# Redesigning a minibinder for a Sphingorhabdus DUF6878 protein

The target is a DUF6878 domain-containing protein from Sphingorhabdus.

Target sequence: MNDFSQLAANYLAGQAERSAIADQEIVAMKAVLLPQLAAHGILTVEIRFDGYGDSGAIEEISFFGANGKVMECPDVDVACKGKDAVKLASLLEDFAYEALERHHGGWEINEGAFGELLIDVADASFQLDCNLRFISHDSHSTEL

Starting binder: SHKKQEKLNELADILKRPRSQQTLEERVEVGVIVAKEFVKDPSKSSSEIRKIIEENGLKADDYDVFLIRKILKEYAAL

Every structure and every effect on binding here comes from a computer model's assessment of the interface, not from measurement.

## Design 1: S46A/D62N

Claim: S46A/D62N is a better predicted binder than the starting design, our first baseline. Agree or disagree?

Prediction: Disagree; it is expected to bind far worse.

Binder S46, in helix 3, grazes target D94, while D62, in helix 4, brushes target G56, A57 and Y97. With a hydroxyl and a negative charge removed, the binder cannot be reliably placed on the target. Such light contacts do not explain so large a loss.

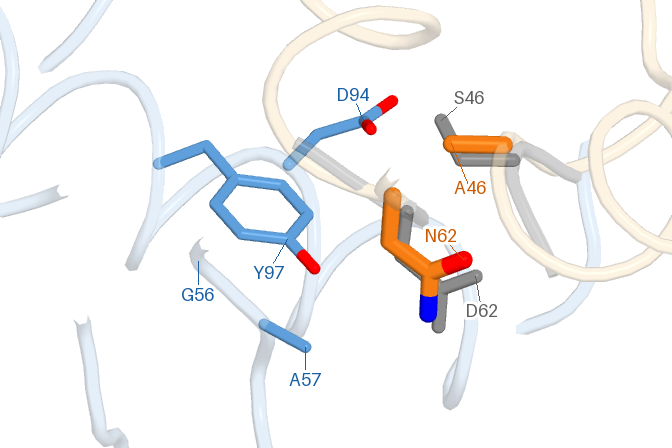
D62N and S46A near target G56, A57, D94 and Y97, with old side chains in gray, new ones in orange and target residues in blue. Throughout, dashed lines are the polar contacts of just the one model drawn; the text goes by what most predictions agree on, which may be fewer bonds.

## Design 2: F66E

Could F66E cost the binder some of its predicted grip?

Prediction: Yes, the modelled grip loosens sharply.

On binder helix 4, F66 rests against target D94, Y97 and E98. Glutamate leaves no convincing complex, probably because it gives up the ring's packing and brings a negative charge between two acids.

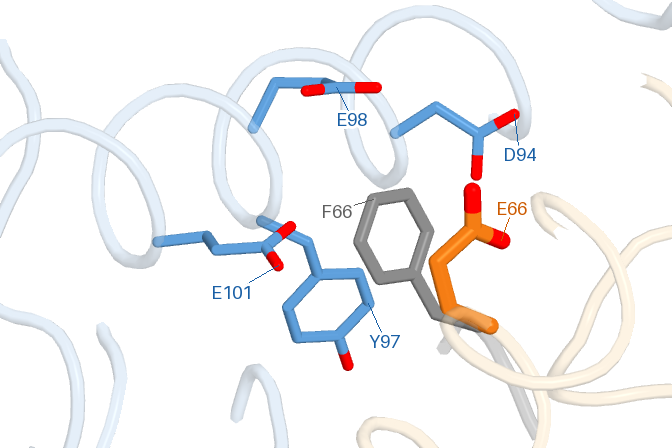
F66E overlaid on the baseline pose, with target D94, Y97, E98 and E101.

## Design 3: E10Q/T23S

Is E10Q/T23S predicted to strengthen or weaken binding?

Prediction: It is predicted to strengthen it, and becomes the baseline.

Neither original residue has a lasting target contact. The new Q10, in helix 1, grazes target R18, while loop residue S23 stays clear. Elsewhere, binder K3 and R19 gain salt bridges to target E17 and E108 respectively, and binder Y63 gains a hydrogen bond to target E101. Binder S20 loses its backbone hydrogen bond to target D54, and binder K70 its bridge to E101. Shedding a negative charge may suit this acidic target, but neither replacement is tested alone.

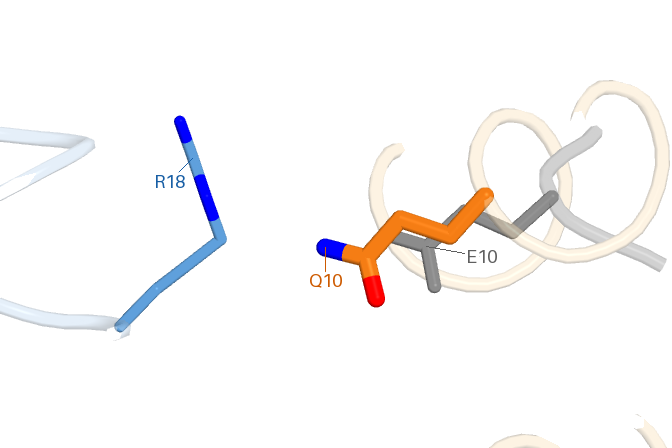
E10Q beside target R18.

## Design 4: P18T/R69H

Claim: P18T/R69H is a better predicted binder than the baseline. Agree or disagree?

Prediction: Disagree; computed binding is much worse.

Binder loop residue P18 lies against target D54, and R69, in helix 4, forms a salt bridge with target D94. The variant has no dependable placement. Threonine may loosen the loop, and the shorter, mostly neutral histidine is a poor substitute in a salt bridge.

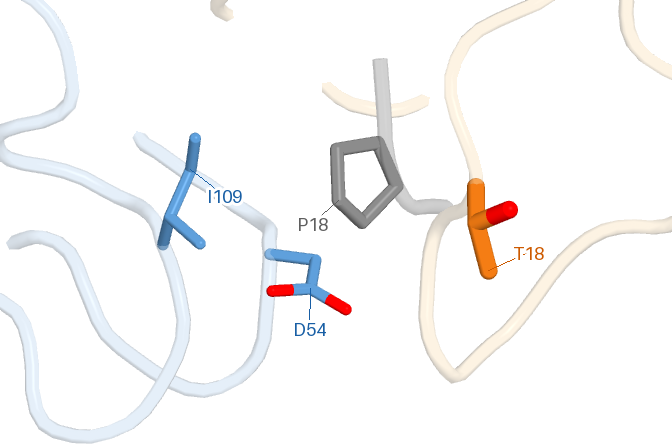
P18T overlaid on the baseline pose, with target D54 and I109.

## Design 5: F66M/E74K

Could F66M/E74K loosen the binder's modelled hold?

Prediction: Yes, the predicted hold is far weaker.

Binder E74, in helix 4, sits near target E25, so lysine looks like a way to relieve repulsion. Yet no clear binding arrangement emerges. Flexible methionine may fail to reproduce the flat ring's fit against target D94, Y97 and E98, though the two effects cannot be separated.

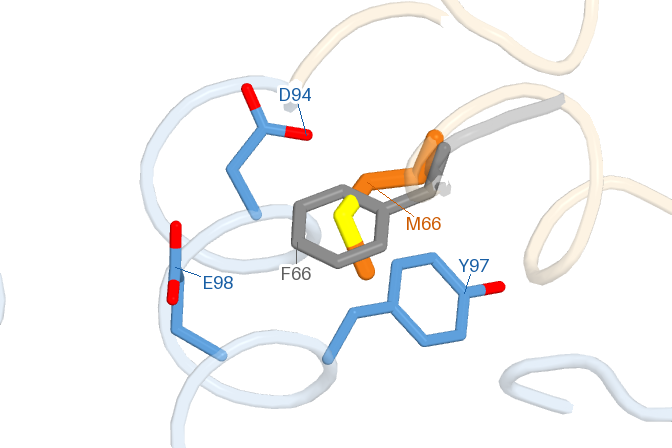
F66M overlaid on the baseline pose, with target D94, Y97 and E98.

## Design 6: D61S/D62E

Is D61S/D62E expected to strengthen or weaken binding?

Prediction: It is expected to strengthen it, and both replacements join the baseline.

In the binder loop before helix 4, S61 keeps aspartate's packing against target S55 and its hydrogen bond to the G56 backbone. Position 62 becomes much more involved: E62 makes a backbone-to-backbone hydrogen bond with target G56, lies against A57 and Y97, and hydrogen-bonds to Y97. Its extra reach may outweigh the repulsion from nearby target E93.

Binder S45 now meets target S90, binder S47 hydrogen-bonds to target E93, and binder S20 recovers its backbone bond. The contacts that binder K3, R19 and Y63 gained in design 3 disappear.

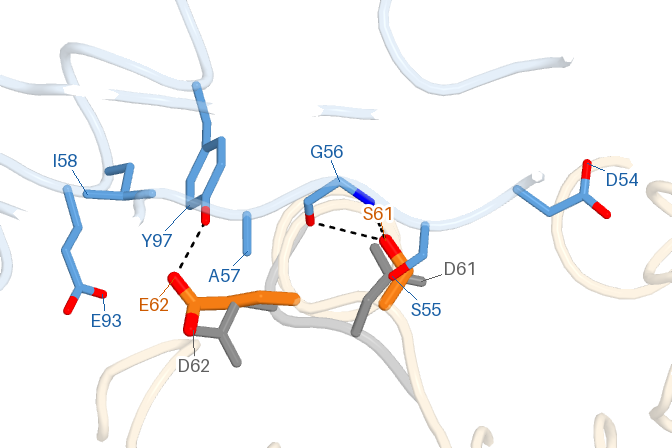
D62E and D61S with target D54 through I58, E93 and Y97.

## Design 7: E62Q/K70E

Claim: E62Q/K70E improves on the baseline's predicted binding. Agree or disagree?

Prediction: Disagree; it is modelled as far worse.

Glutamine removes the charge from binder E62, a partner of target Y97. Binder K70, in helix 4, bridges to both target E98 and E101 in this baseline. The variant's position is unresolved, and turning that attraction into repulsion is a plausible cause.

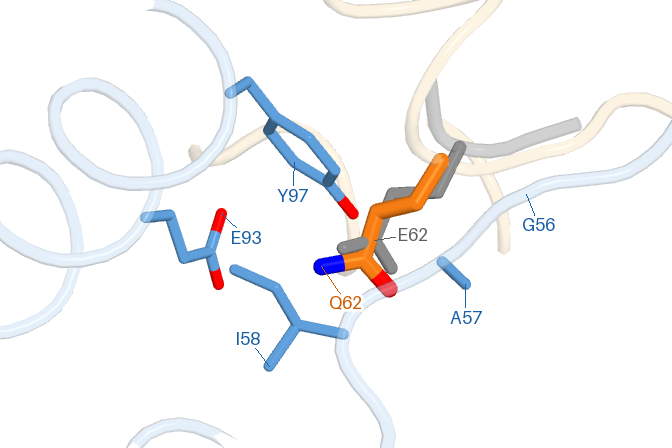
E62Q overlaid on the baseline pose, with target G56, A57, E93 and Y97.

## Design 8: R19S/R69I

Could R19S/R69I cost the binder some predicted grip?

Prediction: Yes, the computed grip weakens greatly.

Binder loop residue R19 leans on target D54 and hydrogen-bonds to its backbone, while binder R69 pairs with target D94. No credible complex remains. Serine and isoleucine both lack arginine's reach and charge, so either could be responsible.

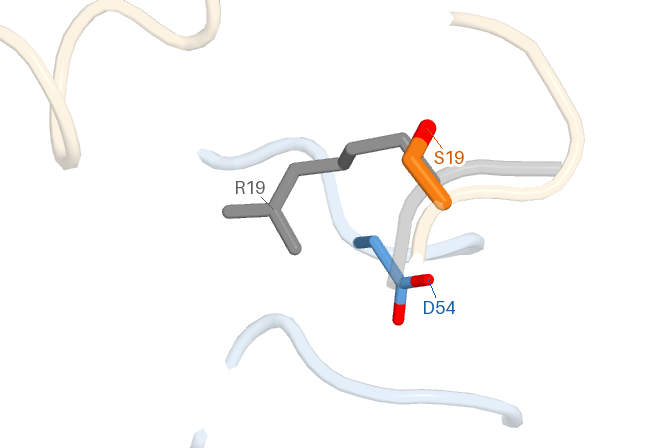
R19S beside target D54.

## Design 9: L67Y/R69H

Is L67Y/R69H predicted to strengthen or weaken binding?

Prediction: It is predicted to weaken it severely.

Binder L67, in helix 4, only skims target E101. Tyrosine adds bulk there, and the model cannot settle on a bound arrangement. Sharing R69H with design 4 casts suspicion on losing the bridge to target D94, without isolating it.

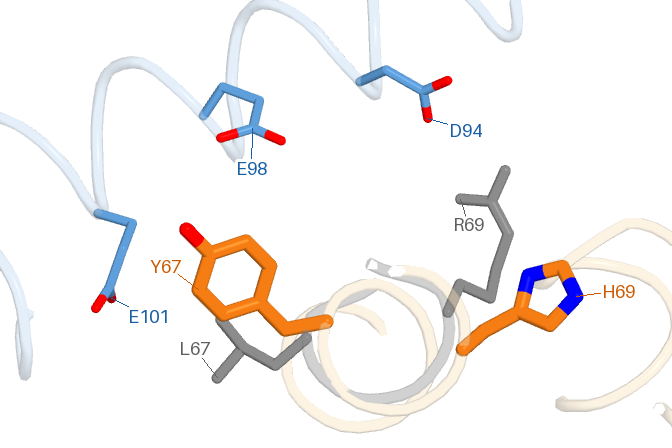
L67Y and R69H with target D94, E98 and E101.

## Design 10: E62L/L67F

Claim: E62L/L67F is a better predicted binder than the baseline. Agree or disagree?

Prediction: Disagree; its expected binding is much poorer.

Leucine cannot make the side-chain hydrogen bond from binder position 62 to target Y97, and phenylalanine puts a larger nonpolar group by target E101. Docking becomes uncertain, perhaps because greasy side chains fit these polar surroundings poorly.

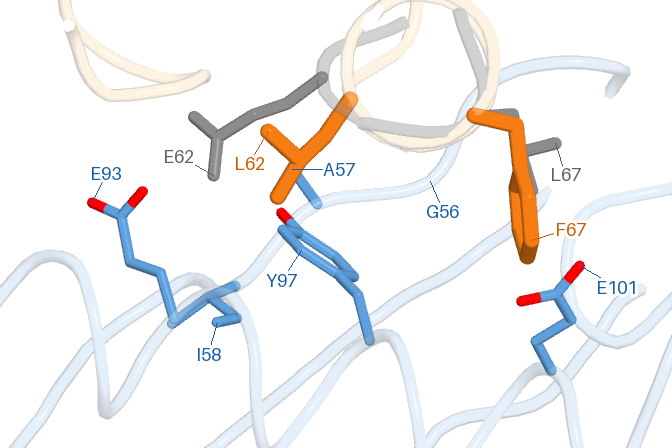
E62L and L67F overlaid on the baseline pose, with target G56, A57, E93, Y97 and E101.

## Design 11: L24I

Could L24I cost the binder some of its modelled grip?

Prediction: No, the predicted grip tightens, and I24 is carried forward.

Neither leucine nor isoleucine at this position in binder helix 2 keeps contact with the target, so contacts do not explain the gain. Moving the side chain's branch point might adjust packing within the binder.

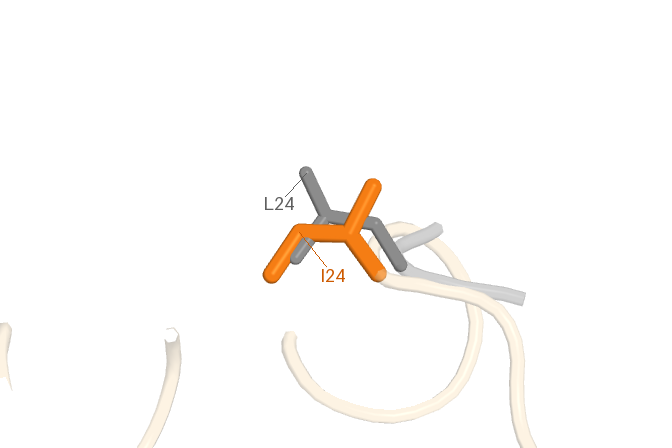
L24I, with no target residue close enough to draw.

## Design 12: K70Q

Is K70Q expected to strengthen or weaken binding?

Prediction: It is expected to weaken it greatly.

Binder K70 lies against target E98 and forms salt bridges with E98 and E101. Glutamine merely brushes E98. This single replacement suggests that polarity is not enough here: the acidic pair appears to need a long, positively charged partner.

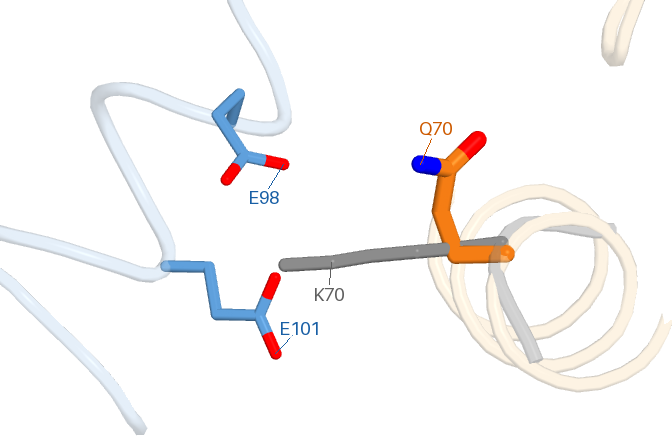
K70Q with target E98 and E101.

## Design 13: S47Q/F66L

Claim: S47Q/F66L beats the baseline in predicted binding. Agree or disagree?

Prediction: Disagree; computed binding falls far behind.

Binder S47, in helix 3, hydrogen-bonds to target E93 through both backbone and side chain. Glutamine may be too long for that geometry, while leucine may cover target D94, Y97 and E98 less well than binder F66 does. Together they yield no trustworthy placement.

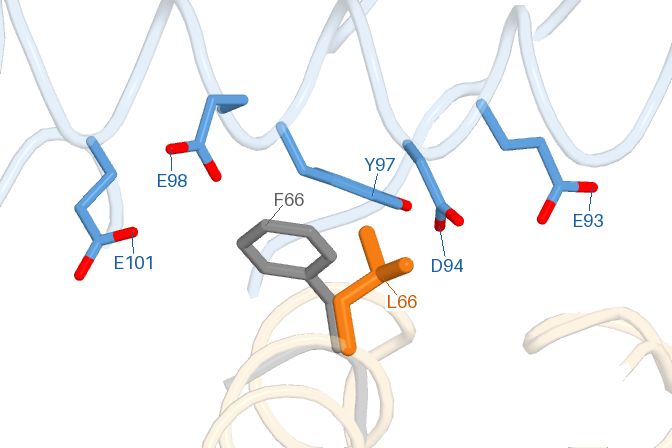
F66L overlaid on the baseline pose, with target E93, D94, Y97, E98 and E101.

## Design 14: F66A/R69Y

Could F66A/R69Y loosen the binder's predicted hold?

Prediction: Yes, the modelled hold loosens drastically.

Binder F66 and R69, about a helical turn apart, both engage target D94. Alanine removes the ring at one position and tyrosine removes the charge at the other. Either loss could explain why no well-defined complex appears.

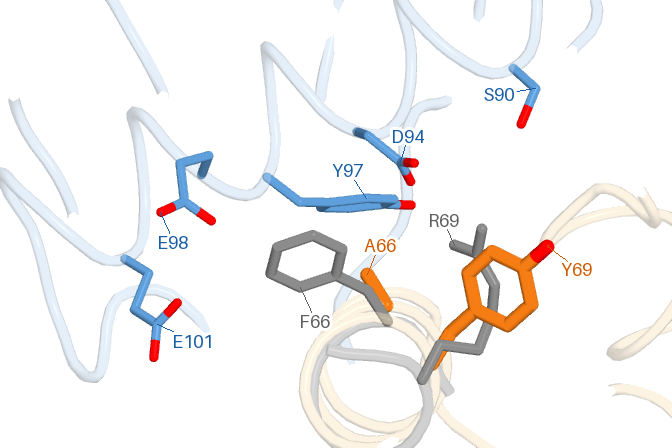
F66A and R69Y overlaid on the baseline pose, with target S90, D94, Y97, E98 and E101.

## Design 15: S47G

Is S47G predicted to strengthen or weaken binding?

Prediction: It is predicted to weaken it by a wide margin.

Serine's hydrogen bonds to target E93 give way to a glancing touch. Farther off, binder Y63 gains a hydrogen bond to target E101 as binder K70 loses its bridge there. The missing hydroxyl probably matters, and glycine's flexibility may also unsettle binder helix 3.

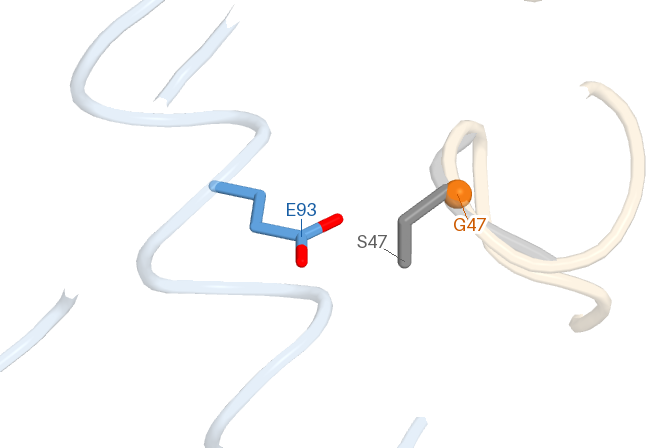
S47G beside target E93.

## Design 16: A35L/A76V

Claim: A35L/A76V is a better predicted binder than the baseline. Agree or disagree?

Prediction: Agree, it is computed to bind better, and becomes the baseline.

Binder positions 35, in helix 2, and 76, in helix 4, have no persistent target contacts before or after. Larger hydrophobic side chains might firm up the binder's fold, but the interface itself offers no explanation.

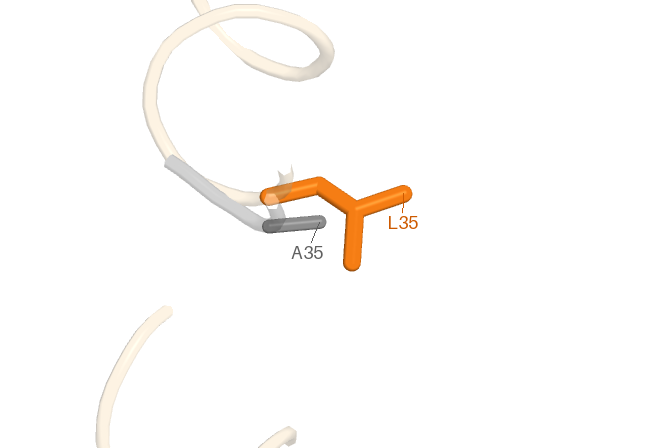
A35L, with no target residue near enough to show.

## Design 17: S46R/Y63D

Could S46R/Y63D cost the binder some predicted grip?

Prediction: Yes, much of the computed grip is lost.

Binder Y63, in helix 4, nestles against target G56, Y97, W107 and E108, sharing a backbone hydrogen bond with G56. Binder S46 lightly touches target E93 and D94, where arginine looks compatible. The variant nevertheless lacks a reliable fit, plausibly because aspartate cannot fill the aromatic ring's place.

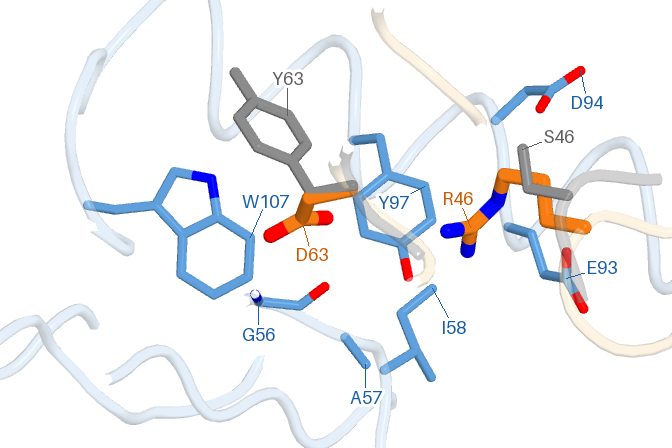
Y63D and S46R overlaid on the baseline pose, with target G56, E93, D94, Y97 and W107.

## Design 18: S47R/E62Y

Is S47R/E62Y expected to strengthen or weaken binding?

Prediction: It is expected to weaken it sharply.

Binder S47 and E62 both lie near target E93, so adding a positive charge and removing a negative one sounds attractive. However, the bound position becomes unclear. The bulkier side chains may disrupt the hydrogen bonds to target E93 and Y97.

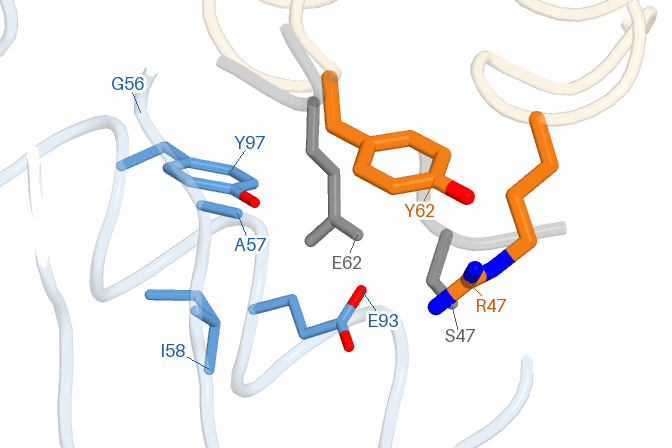
E62Y and S47R with target G56, A57, I58, E93 and Y97.

## Design 19: Y63D/F66E

Claim: Y63D/F66E improves predicted binding over the baseline. Agree or disagree?

Prediction: Disagree; it is predicted to bind far worse.

Both binder rings that rest against target Y97 become acids, and no convincing complex results. As in design 2, lost packing and repulsion from an acidic surface are the likely reasons.

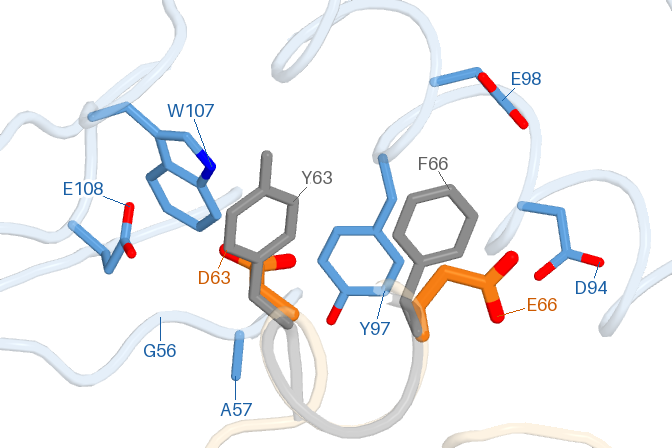
Y63D and F66E overlaid on the baseline pose, with target G56, D94, Y97, E98, W107 and E108.

## The final design: E10Q/T23S/L24I/A35L/D61S/D62E/A76V

Design 16 is the best overall, with a confidently modelled interface and far better predicted binding than the start.

Final binder: SHKKQEKLNQLADILKRPRSQQSIEERVEVGVIVLKEFVKDPSKSSSEIRKIIEENGLKASEYDVFLIRKILKEYVAL

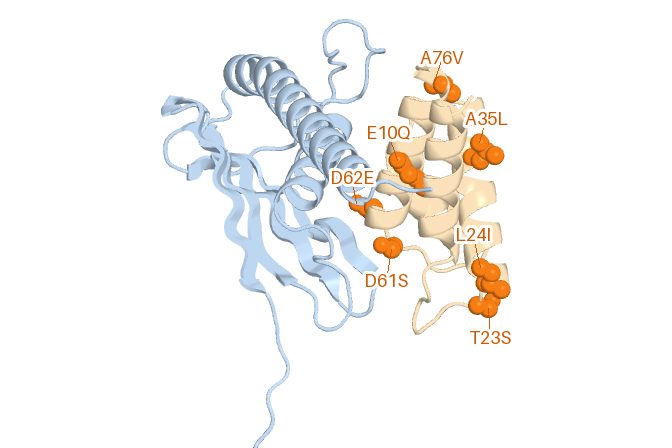
The whole final complex, with the target pale blue, the binder pale orange and side chains that differ from the start as orange spheres.

## What this target wants

The predictions favor aromatic packing flanked by positive charge along binder helix 4. Binder Y63 fits against target Y97 and W107, and binder F66 against target D94, Y97 and E98. Binder K70 pairs with target E98 and E101, while binder R69 and K73 pair with target D94. Single replacements support F66 and K70; Y63 and R69 change only in pairs, and K73 is untested.

Around this core, the predictions favor polar side chains of particular lengths: serine at binder position 47 for target E93, and S61 with E62 for the target's S55 to A57 strand and Y97. Binder loop arginines R17 and R19 reach target E108 and D54 respectively. Modest hydrophobic replacements away from the interface can also help.

The predictions argue against trading the rings for acids, removing the salt-bridging positive charges or stripping binder S47 of its hydroxyl. Bulk at positions 47 and 62 also looks risky: even against this acidic target, a favorable charge seems no substitute for fit.